# Refining a Nanobody Against an ATPase P Protein, One Candidate at a Time

The target is ATPase P from Desulfarculaceae; the chain used here may be only one domain of the protein. The binder is a nanobody, a single antibody domain that reaches its target through three variable loops (CDR1, CDR2 and CDR3) and, in this case, much of its framework. Both chains are numbered sequentially from their first residue.

Target sequence: MPLVVEVPGWRRLELGHLVLDLNGTLALDGALISGVDALVRSLGERLACHLVTADTFGTAKDLFGPSVRVARITSGREGEQKRDIVEALGAQGVVALGNGANDALMLAAAALGIAVLGPEGAAPAALTAADVVCAGPLEALGLLTNPDRLRATLRR

Starting nanobody: QVQLQESGGGLVQPGGSLRLSCAASGSISSIDFMGWYRQAPGKQREPVAISLRKGRTVYAEPVKGRFTISRDNAQNKVYLQMNSLKPEDTAVYYCWLVDKALETQSWGQGTQVTVSS

Computed backbone of the complex, before any changes:
Amino acid sequence: MPLVVEVPGWRRLELGHLVLDLNGTLALDGALISGVDALVRSLGERLACHLVTADTFGTAKDLFGPSVRVARITSGREGEQKRDIVEALGAQGVVALGNGANDALMLAAAALGIAVLGPEGAAPAALTAADVVCAGPLEALGLLTNPDRLRATLRR
Amino acid sequence: QVQLQESGGGLVQPGGSLRLSCAASGSISSIDFMGWYRQAPGKQREPVAISLRKGRTVYAEPVKGRFTISRDNAQNKVYLQMNSLKPEDTAVYYCWLVDKALETQSWGQGTQVTVSS
């Protein structure tokens, strides 16, 4: 069932897909941030979760197990590839999380774009494209597990 | 080139208060975000409080209710009021700025805050 949130003064969100950037957003220095895996698994009960990554070493699926689909991208024009994945899933049903400059297009395209601050900040393009800015990935994922909190953050 | 100058750090006892100030100067077109990060010894730098567009703010969980960010857009300044300070707030606090029109983010040199008896 989609996650449905009516946001006064803005829009009605009917989210079926969660698109996740890995490095800089969910992982730091090659390691998944503590607590992220549990929240993503929980959200996978309601949303189809997609990890967008180059996955150079073929290990991305091991981070979350079978509940998360890996959407592999190649070097070169990564931002456009991430946007194309969001569009192929039906952008109006997508929430996307990102941090870098190559996330800006997908954050803008998704029905809900969330920029995640990391130790080195976040790319200005990603911050500009996002609907919401969060201090870390646990806060960002927590908005999706607590729809009343999401509504309060976004209401106009 | 944007220059960020922090001030207001120092030594304070647990339960005390400090107010940090940061002034931005130099080549500035438009500032979308200003705020504060901190870095404790042996830890990665982390966001503390960020002033976003239209008066919106983001706070890290450990500081919610104790710290308040405020912003003077006319003078390109940001302030962090830190109340009920704890030893775990000990860190170098860095001013952080994003200029959307220039597509840049900039960092100050940092100011030390030490909370100890």

The site is a largely nonpolar surface with charged edges. A target loop supplies L117, G118, P119, E120 and G121, a neighboring helix offers P124, L127 and T128, and a strand adds V133. Target residue R156 puts positive charge at one side.

In the starting model, binder residues F33 (CDR1) and W96 (CDR3) cover the target's L127, V98 (CDR3) rests on P124, and L52 (CDR2) meets V133. The framework contributes too: Y37 hydrogen-bonds to the backbone of G118, while R45 forms a salt bridge with E120. Every structure and every verdict below was computed, and no binding was measured.

Each candidate changed the nanobody only, and was compared with the running best, the strongest design up to that point.

## 1. L52->I + E103->S

This candidate joined a substitution in CDR2, L52->I, to one in CDR3, E103->S. It was far inferior by the score, and the running best stayed as it was. L52 had packed against the target's V133, while E103 had only a light contact with P124. With both changed, the model gave no reliable placement for the nanobody, so the new contacts cannot be read. L52->I keeps a nonpolar side chain of the same size and E103->S removes a negative charge, but the pair was tested together and the loss cannot be assigned to either.

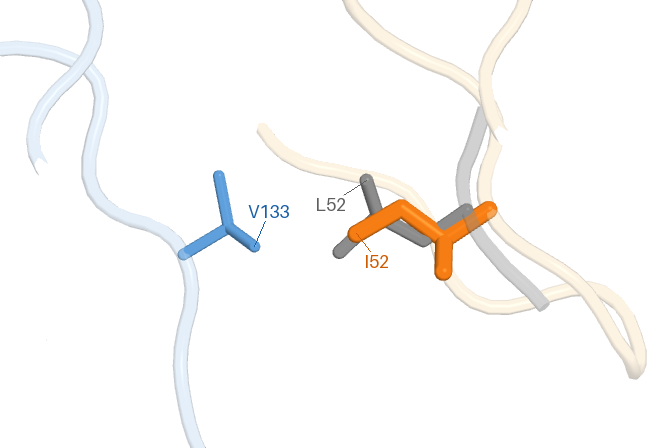
Close-up of L52->I near target residue V133, with the variant laid onto the earlier design's pose; the old side chain is gray, the new one orange and the target blue. Throughout, dashed lines are the polar contacts of just the one model drawn; some don't hold up in repeat predictions, and the text doesn't count them.

## 2. F33->P

F33->P replaced an aromatic CDR1 side chain with a small, rigid one. Predicted binding was essentially unchanged, and the substitution was not carried forward. F33 had packed on the target's L127; P33 made only a slight contact there, and the neighboring Y37 no longer packed on G121. Proline is still nonpolar, which may be part of why the smaller contact was tolerated.

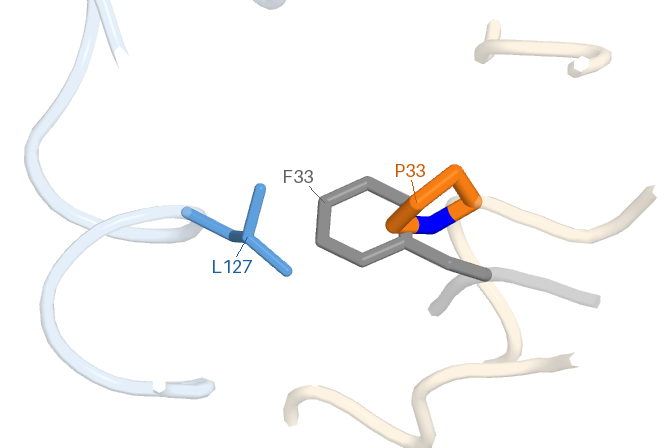
Close-up of F33->P beside target residue L127.

## 3. Q105->W

In CDR3, Q105->W exchanged a polar side chain for a large aromatic one. The substitution was predicted to be severely damaging, so the running best was kept. The side chain of Q105 had hydrogen-bonded to the backbone of the target's E120. Tryptophan is much bulkier and less suited to that polar role, a likely reason for the drop, though the model found no trustworthy pose in which to check it.

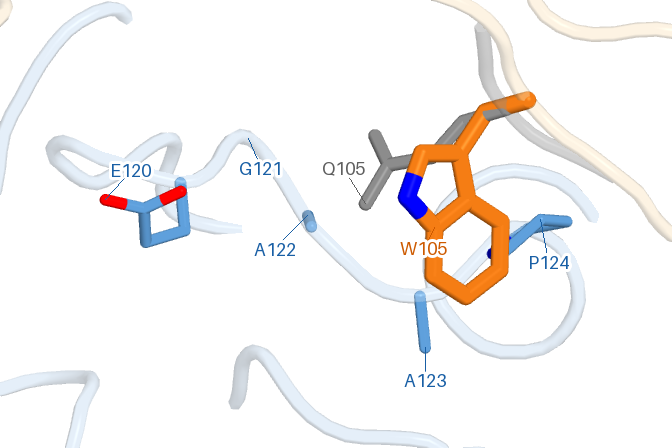
Close-up of Q105->W near target residues E120, G121, A122, A123 and P124, with the variant laid onto the earlier design's pose.

## 4. T104->R

T104->R placed a long, positively charged side chain in CDR3, next to E103. The score barely moved, and the running best remained in place. Both threonine and arginine made only marginal contact with the target's P124. Elsewhere, R45 lost its hydrogen bond to the backbone of P119. The added charge probably found no useful partner, since no new contact appeared.

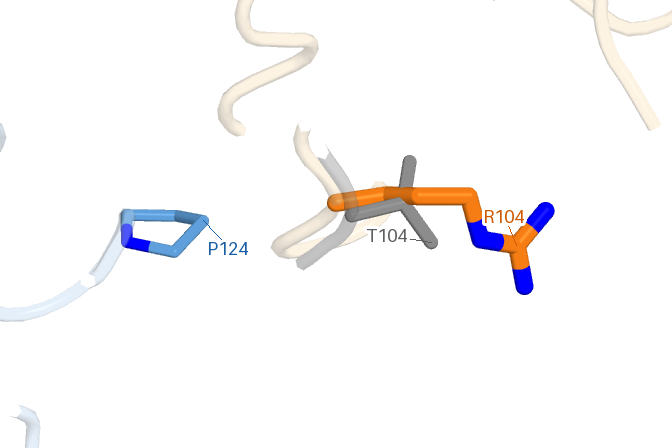
Close-up of T104->R beside target residue P124.

## 5. S30->D + R56->K

Here a CDR1 substitution, S30->D, came with a CDR2 substitution, R56->K. The pair was superior by the score and became the new running best. Residue 30 had no steady target contact before or after. At 56, lysine kept what arginine had done: a hydrogen bond to the backbone of the target's T153, and a position close to R156, which carries the same charge. F33 also gained packing on V133. These contacts do not show which substitution helped, or whether both did.

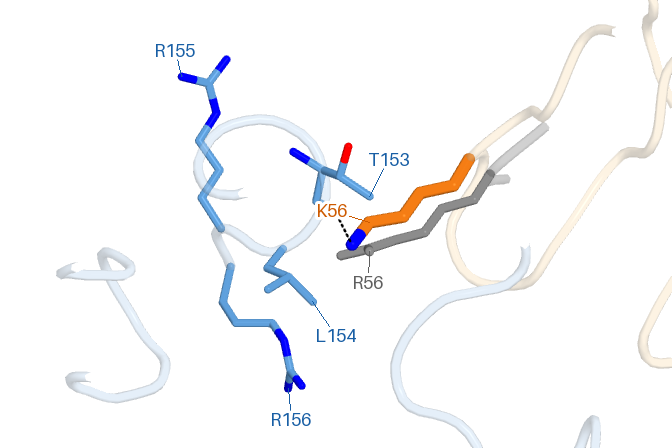
Close-up of R56->K near target residues T153, L154, R155 and R156.

## 6. E103->G

E103->G removed a CDR3 side chain altogether, this time as a single change. The candidate was inferior by the score and was set aside. Before and after, residue 103 had only a faint contact with the target's P124, so the contact list does not account for the result. One possibility is that glycine makes the loop more flexible and therefore harder to hold in a binding shape.

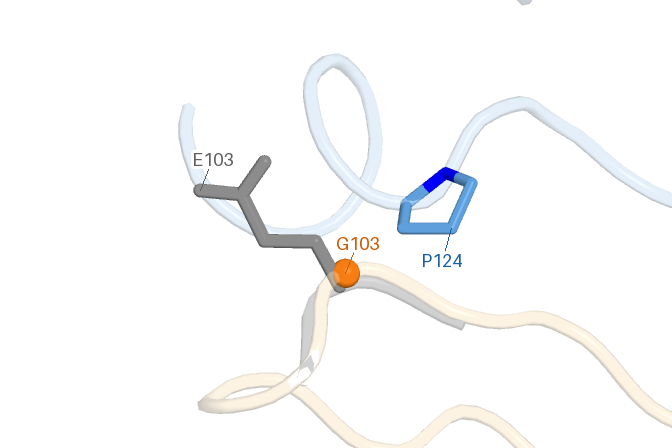
Close-up of E103->G beside target residue P124.

## 7. V98->L

V98->L enlarged a nonpolar CDR3 side chain slightly. Even so, it was predicted to destabilize the complex strongly, and the running best did not change. V98 had been packing on the target's L127. No dependable pose emerged with leucine, so its contacts are unknown. Because the two side chains are chemically alike, the extra size is the likeliest problem.

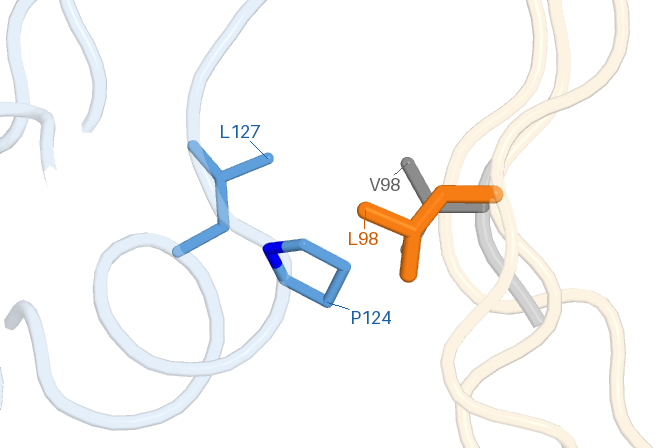
Close-up of V98->L near target residues P124 and L127.

## 8. K56->I + E103->K

This candidate combined K56->I in CDR2 with E103->K in CDR3. Predicted binding was greatly reduced, and neither substitution was kept. K56 had hydrogen-bonded to the backbone of the target's T153, which isoleucine's side chain cannot do. E103->K reversed the charge at a position that only grazed P124. Either change could have contributed, and the model again offered no pose firm enough to separate them.

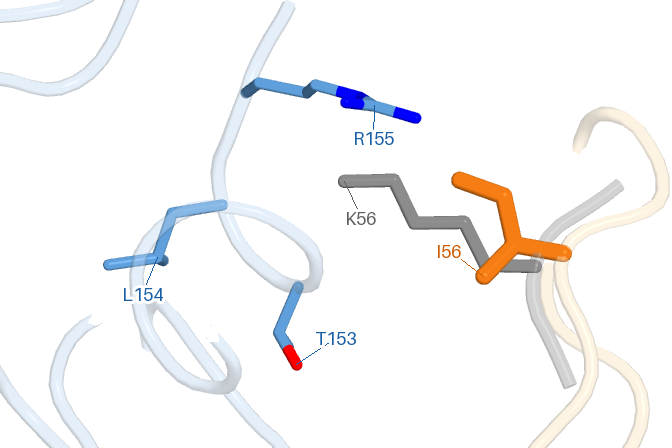
Close-up of K56->I near target residues T153, L154 and R155, with the variant laid onto the earlier design's pose.

## 9. F33->M

F33->M traded the CDR1 aromatic ring for a flexible nonpolar chain. It was predicted to be tolerated, with no real gain or loss, so the running best was retained. F33 had packed on the target's L127 and V133; M33 held on to L127 alone. Keeping a nonpolar partner for L127 may have been enough to offset the lost contact.

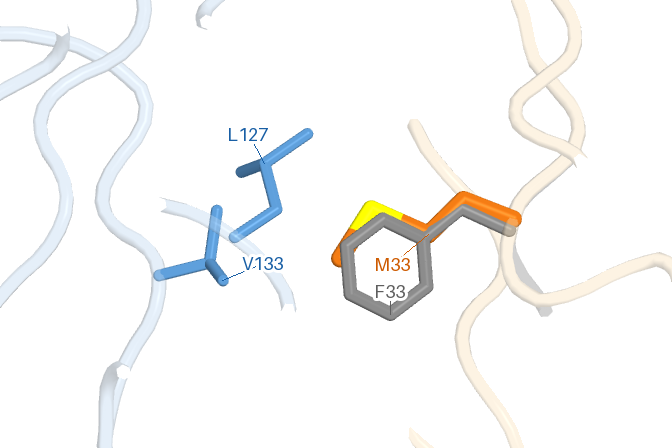
Close-up of F33->M near target residues L127 and V133.

## 10. K100->A

K100->A cut a long, charged CDR3 side chain back to a small nonpolar one. The modelled interaction got stronger, and this candidate became the running best. K100 had no steady target contact in the preceding design, whereas A100 lightly met the target's T128. F33 lost its packing on V133, so the contacts alone do not explain the gain. Removing a charge that had no partner is a plausible reason.

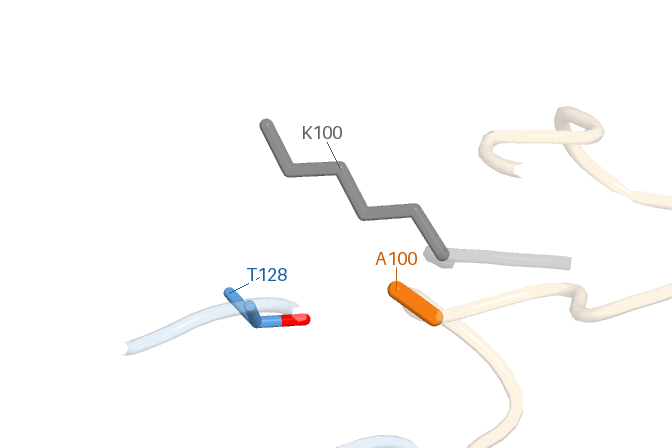
Close-up of K100->A beside target residue T128.

## 11. V98->Y

V98->Y put a large aromatic side chain where a compact one had been. By the score it was far inferior, and it was not adopted. V98 had packed on both P124 and L127 of the target. The model could not place the tyrosine variant with any assurance. As with leucine, a larger side chain fared badly, which fits a pocket with limited room.

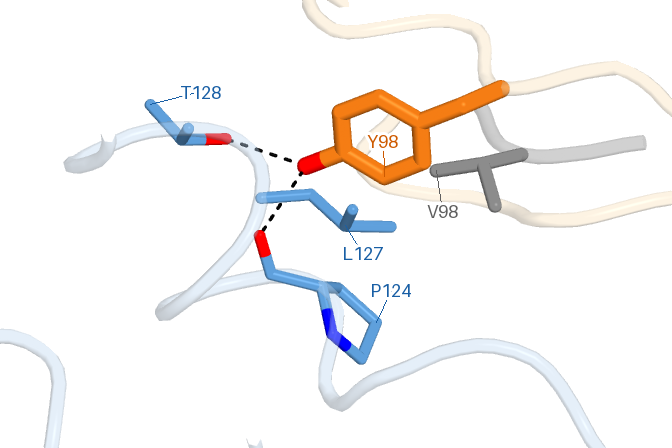
Close-up of V98->Y near target residues P124, L127 and T128.

## 12. D32->E + V98->L

D32->E in CDR1 was paired with a second test of V98->L in CDR3. The combination was predicted to be very damaging, leaving the running best untouched. L98 still packed on the target's P124 and L127, but E32 lost the light contact D32 had made with T128. Around them, Y37 left G121, I50 left L117 and L52 left V133, while F33 regained V133 and V58 reached C134. Extra bulk at 98 may have shifted the surroundings, though D32->E could share the blame.

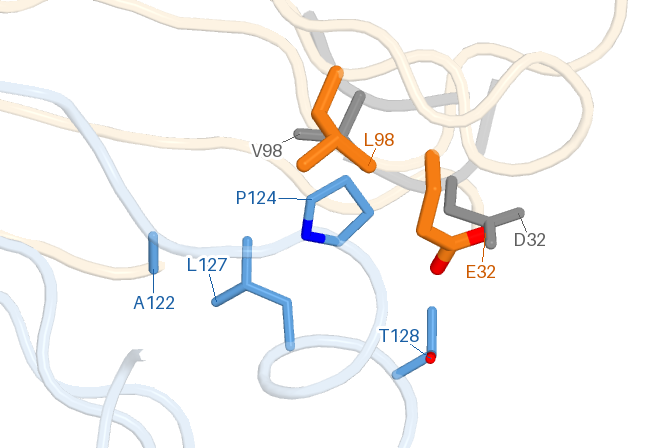
Close-up of V98->L and D32->E near target residues A122, P124, L127 and T128.

## 13. F33->K

F33->K placed a positive charge at the CDR1 position facing L127. The complex was predicted to be heavily destabilized, and F33 was kept. In the new model K33 hydrogen-bonded to the backbone of the target's L127, T128 and A130 and packed on L127 and V133, yet the nanobody sat in a different pose. More contacts did not mean a better score. Placing a charge against a nonpolar patch is a probable cost.

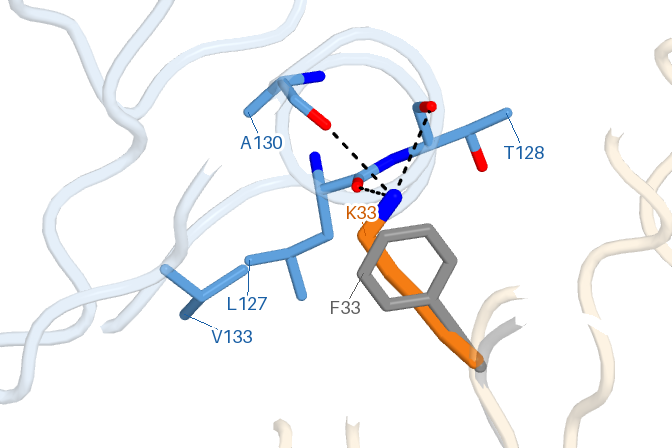
Close-up of F33->K near target residues L127, T128, A130 and V133, with the old binder laid onto the new pose.

## 14. D32->P + A100->G

D32->P in CDR1 and A100->G in CDR3 were tried together. Predicted binding was reduced, so the running best carried on unchanged. D32 and A100 had each lightly touched the target's T128, and both replacements lost that contact. Q105 gained packing on P124, which did not compensate. The loss of both T128 contacts may matter, but the two effects cannot be separated.

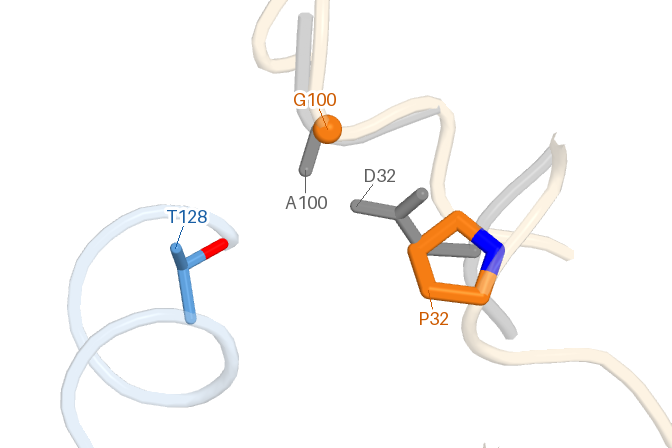
Close-up of A100->G and D32->P beside target residue T128.

## 15. V98->A

V98->A made the CDR3 side chain smaller. This was predicted to be advantageous, and the candidate became the running best. A98 still packed on the target's P124 but gave up L127. Q44 moved its packing from P119 to L28, and Q105 lost its hydrogen bond to the backbone of E120. The gain therefore came despite lost contacts; a small nonpolar side chain probably fits this spot more easily.

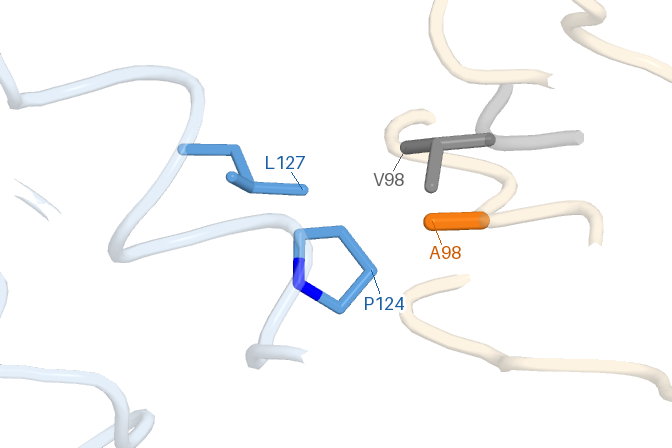
Close-up of V98->A near target residues P124 and L127.

## 16. F33->M

F33->M returned, now alongside A98 and A100. This time it was far inferior by the score, and F33 stayed. M33 still packed on the target's L127, but W96 no longer packed on G121 and A98 no longer packed on P124. With smaller side chains nearby, the interface may depend more on the bulk of the aromatic ring.

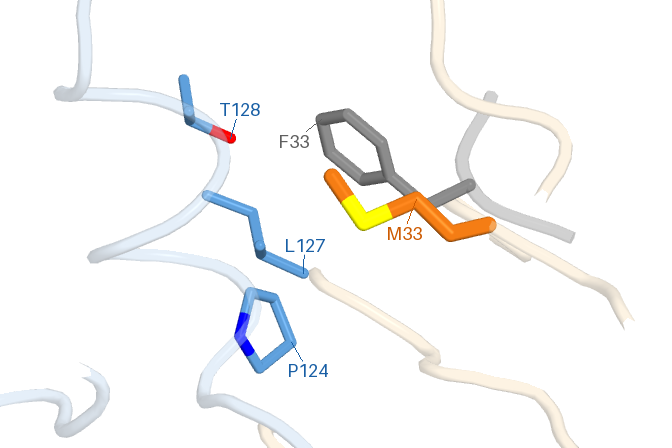
Close-up of F33->M near target residues P124, L127 and T128.

## The Final Design

The best design overall is the one that carries S30->D, R56->K, K100->A and V98->A. By the score it is far superior to the starting nanobody, and its modelled interface is well defined.

Final nanobody: QVQLQESGGGLVQPGGSLRLSCAASGSISDIDFMGWYRQAPGKQREPVAISLRKGKTVYAEPVKGRFTISRDNAQNKVYLQMNSLKPEDTAVYYCWLADAALETQSWGQGTQVTVSS

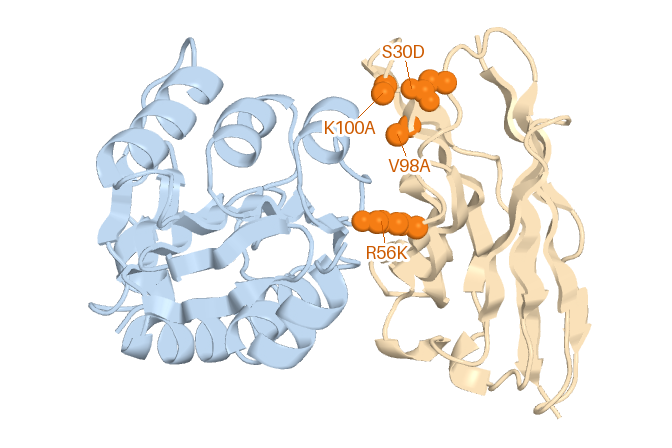
The whole final complex, with the target in pale blue, the binder in pale orange and the side chains that differ from the start shown as orange spheres.

## What This Target Wants From a Binder

The predictions favor a nonpolar core with little spare room. At 98, a small side chain is preferred: alanine outranked valine, while leucine and tyrosine ranked far lower. At 33, an aromatic side chain facing the target's L127 is the safest choice. Proline and methionine were tolerated in earlier designs, but methionine failed in the latest one, and lysine was strongly disfavored.

At 100, alanine is favored over lysine; glycine ranked lower, though only alongside D32->P. Glutamate is worth keeping at 103, where glycine alone was worse. Q105 also merits keeping, since tryptophan did badly there. In the final model E103 hydrogen-bonds to the backbone of A125, and Q105 to that of A122.

Lysine at 56 came in with S30->D, so its own value is unproven, and the warning against isoleucine there is clouded by E103->K. The framework residues Y37, R45, P47 and W107 hold much of the modelled interface but were never varied, so the case for keeping them rests on contacts alone. Above all, the predictions advise against adding bulk at 98 or charge at 33, and against judging a design by its number of contacts.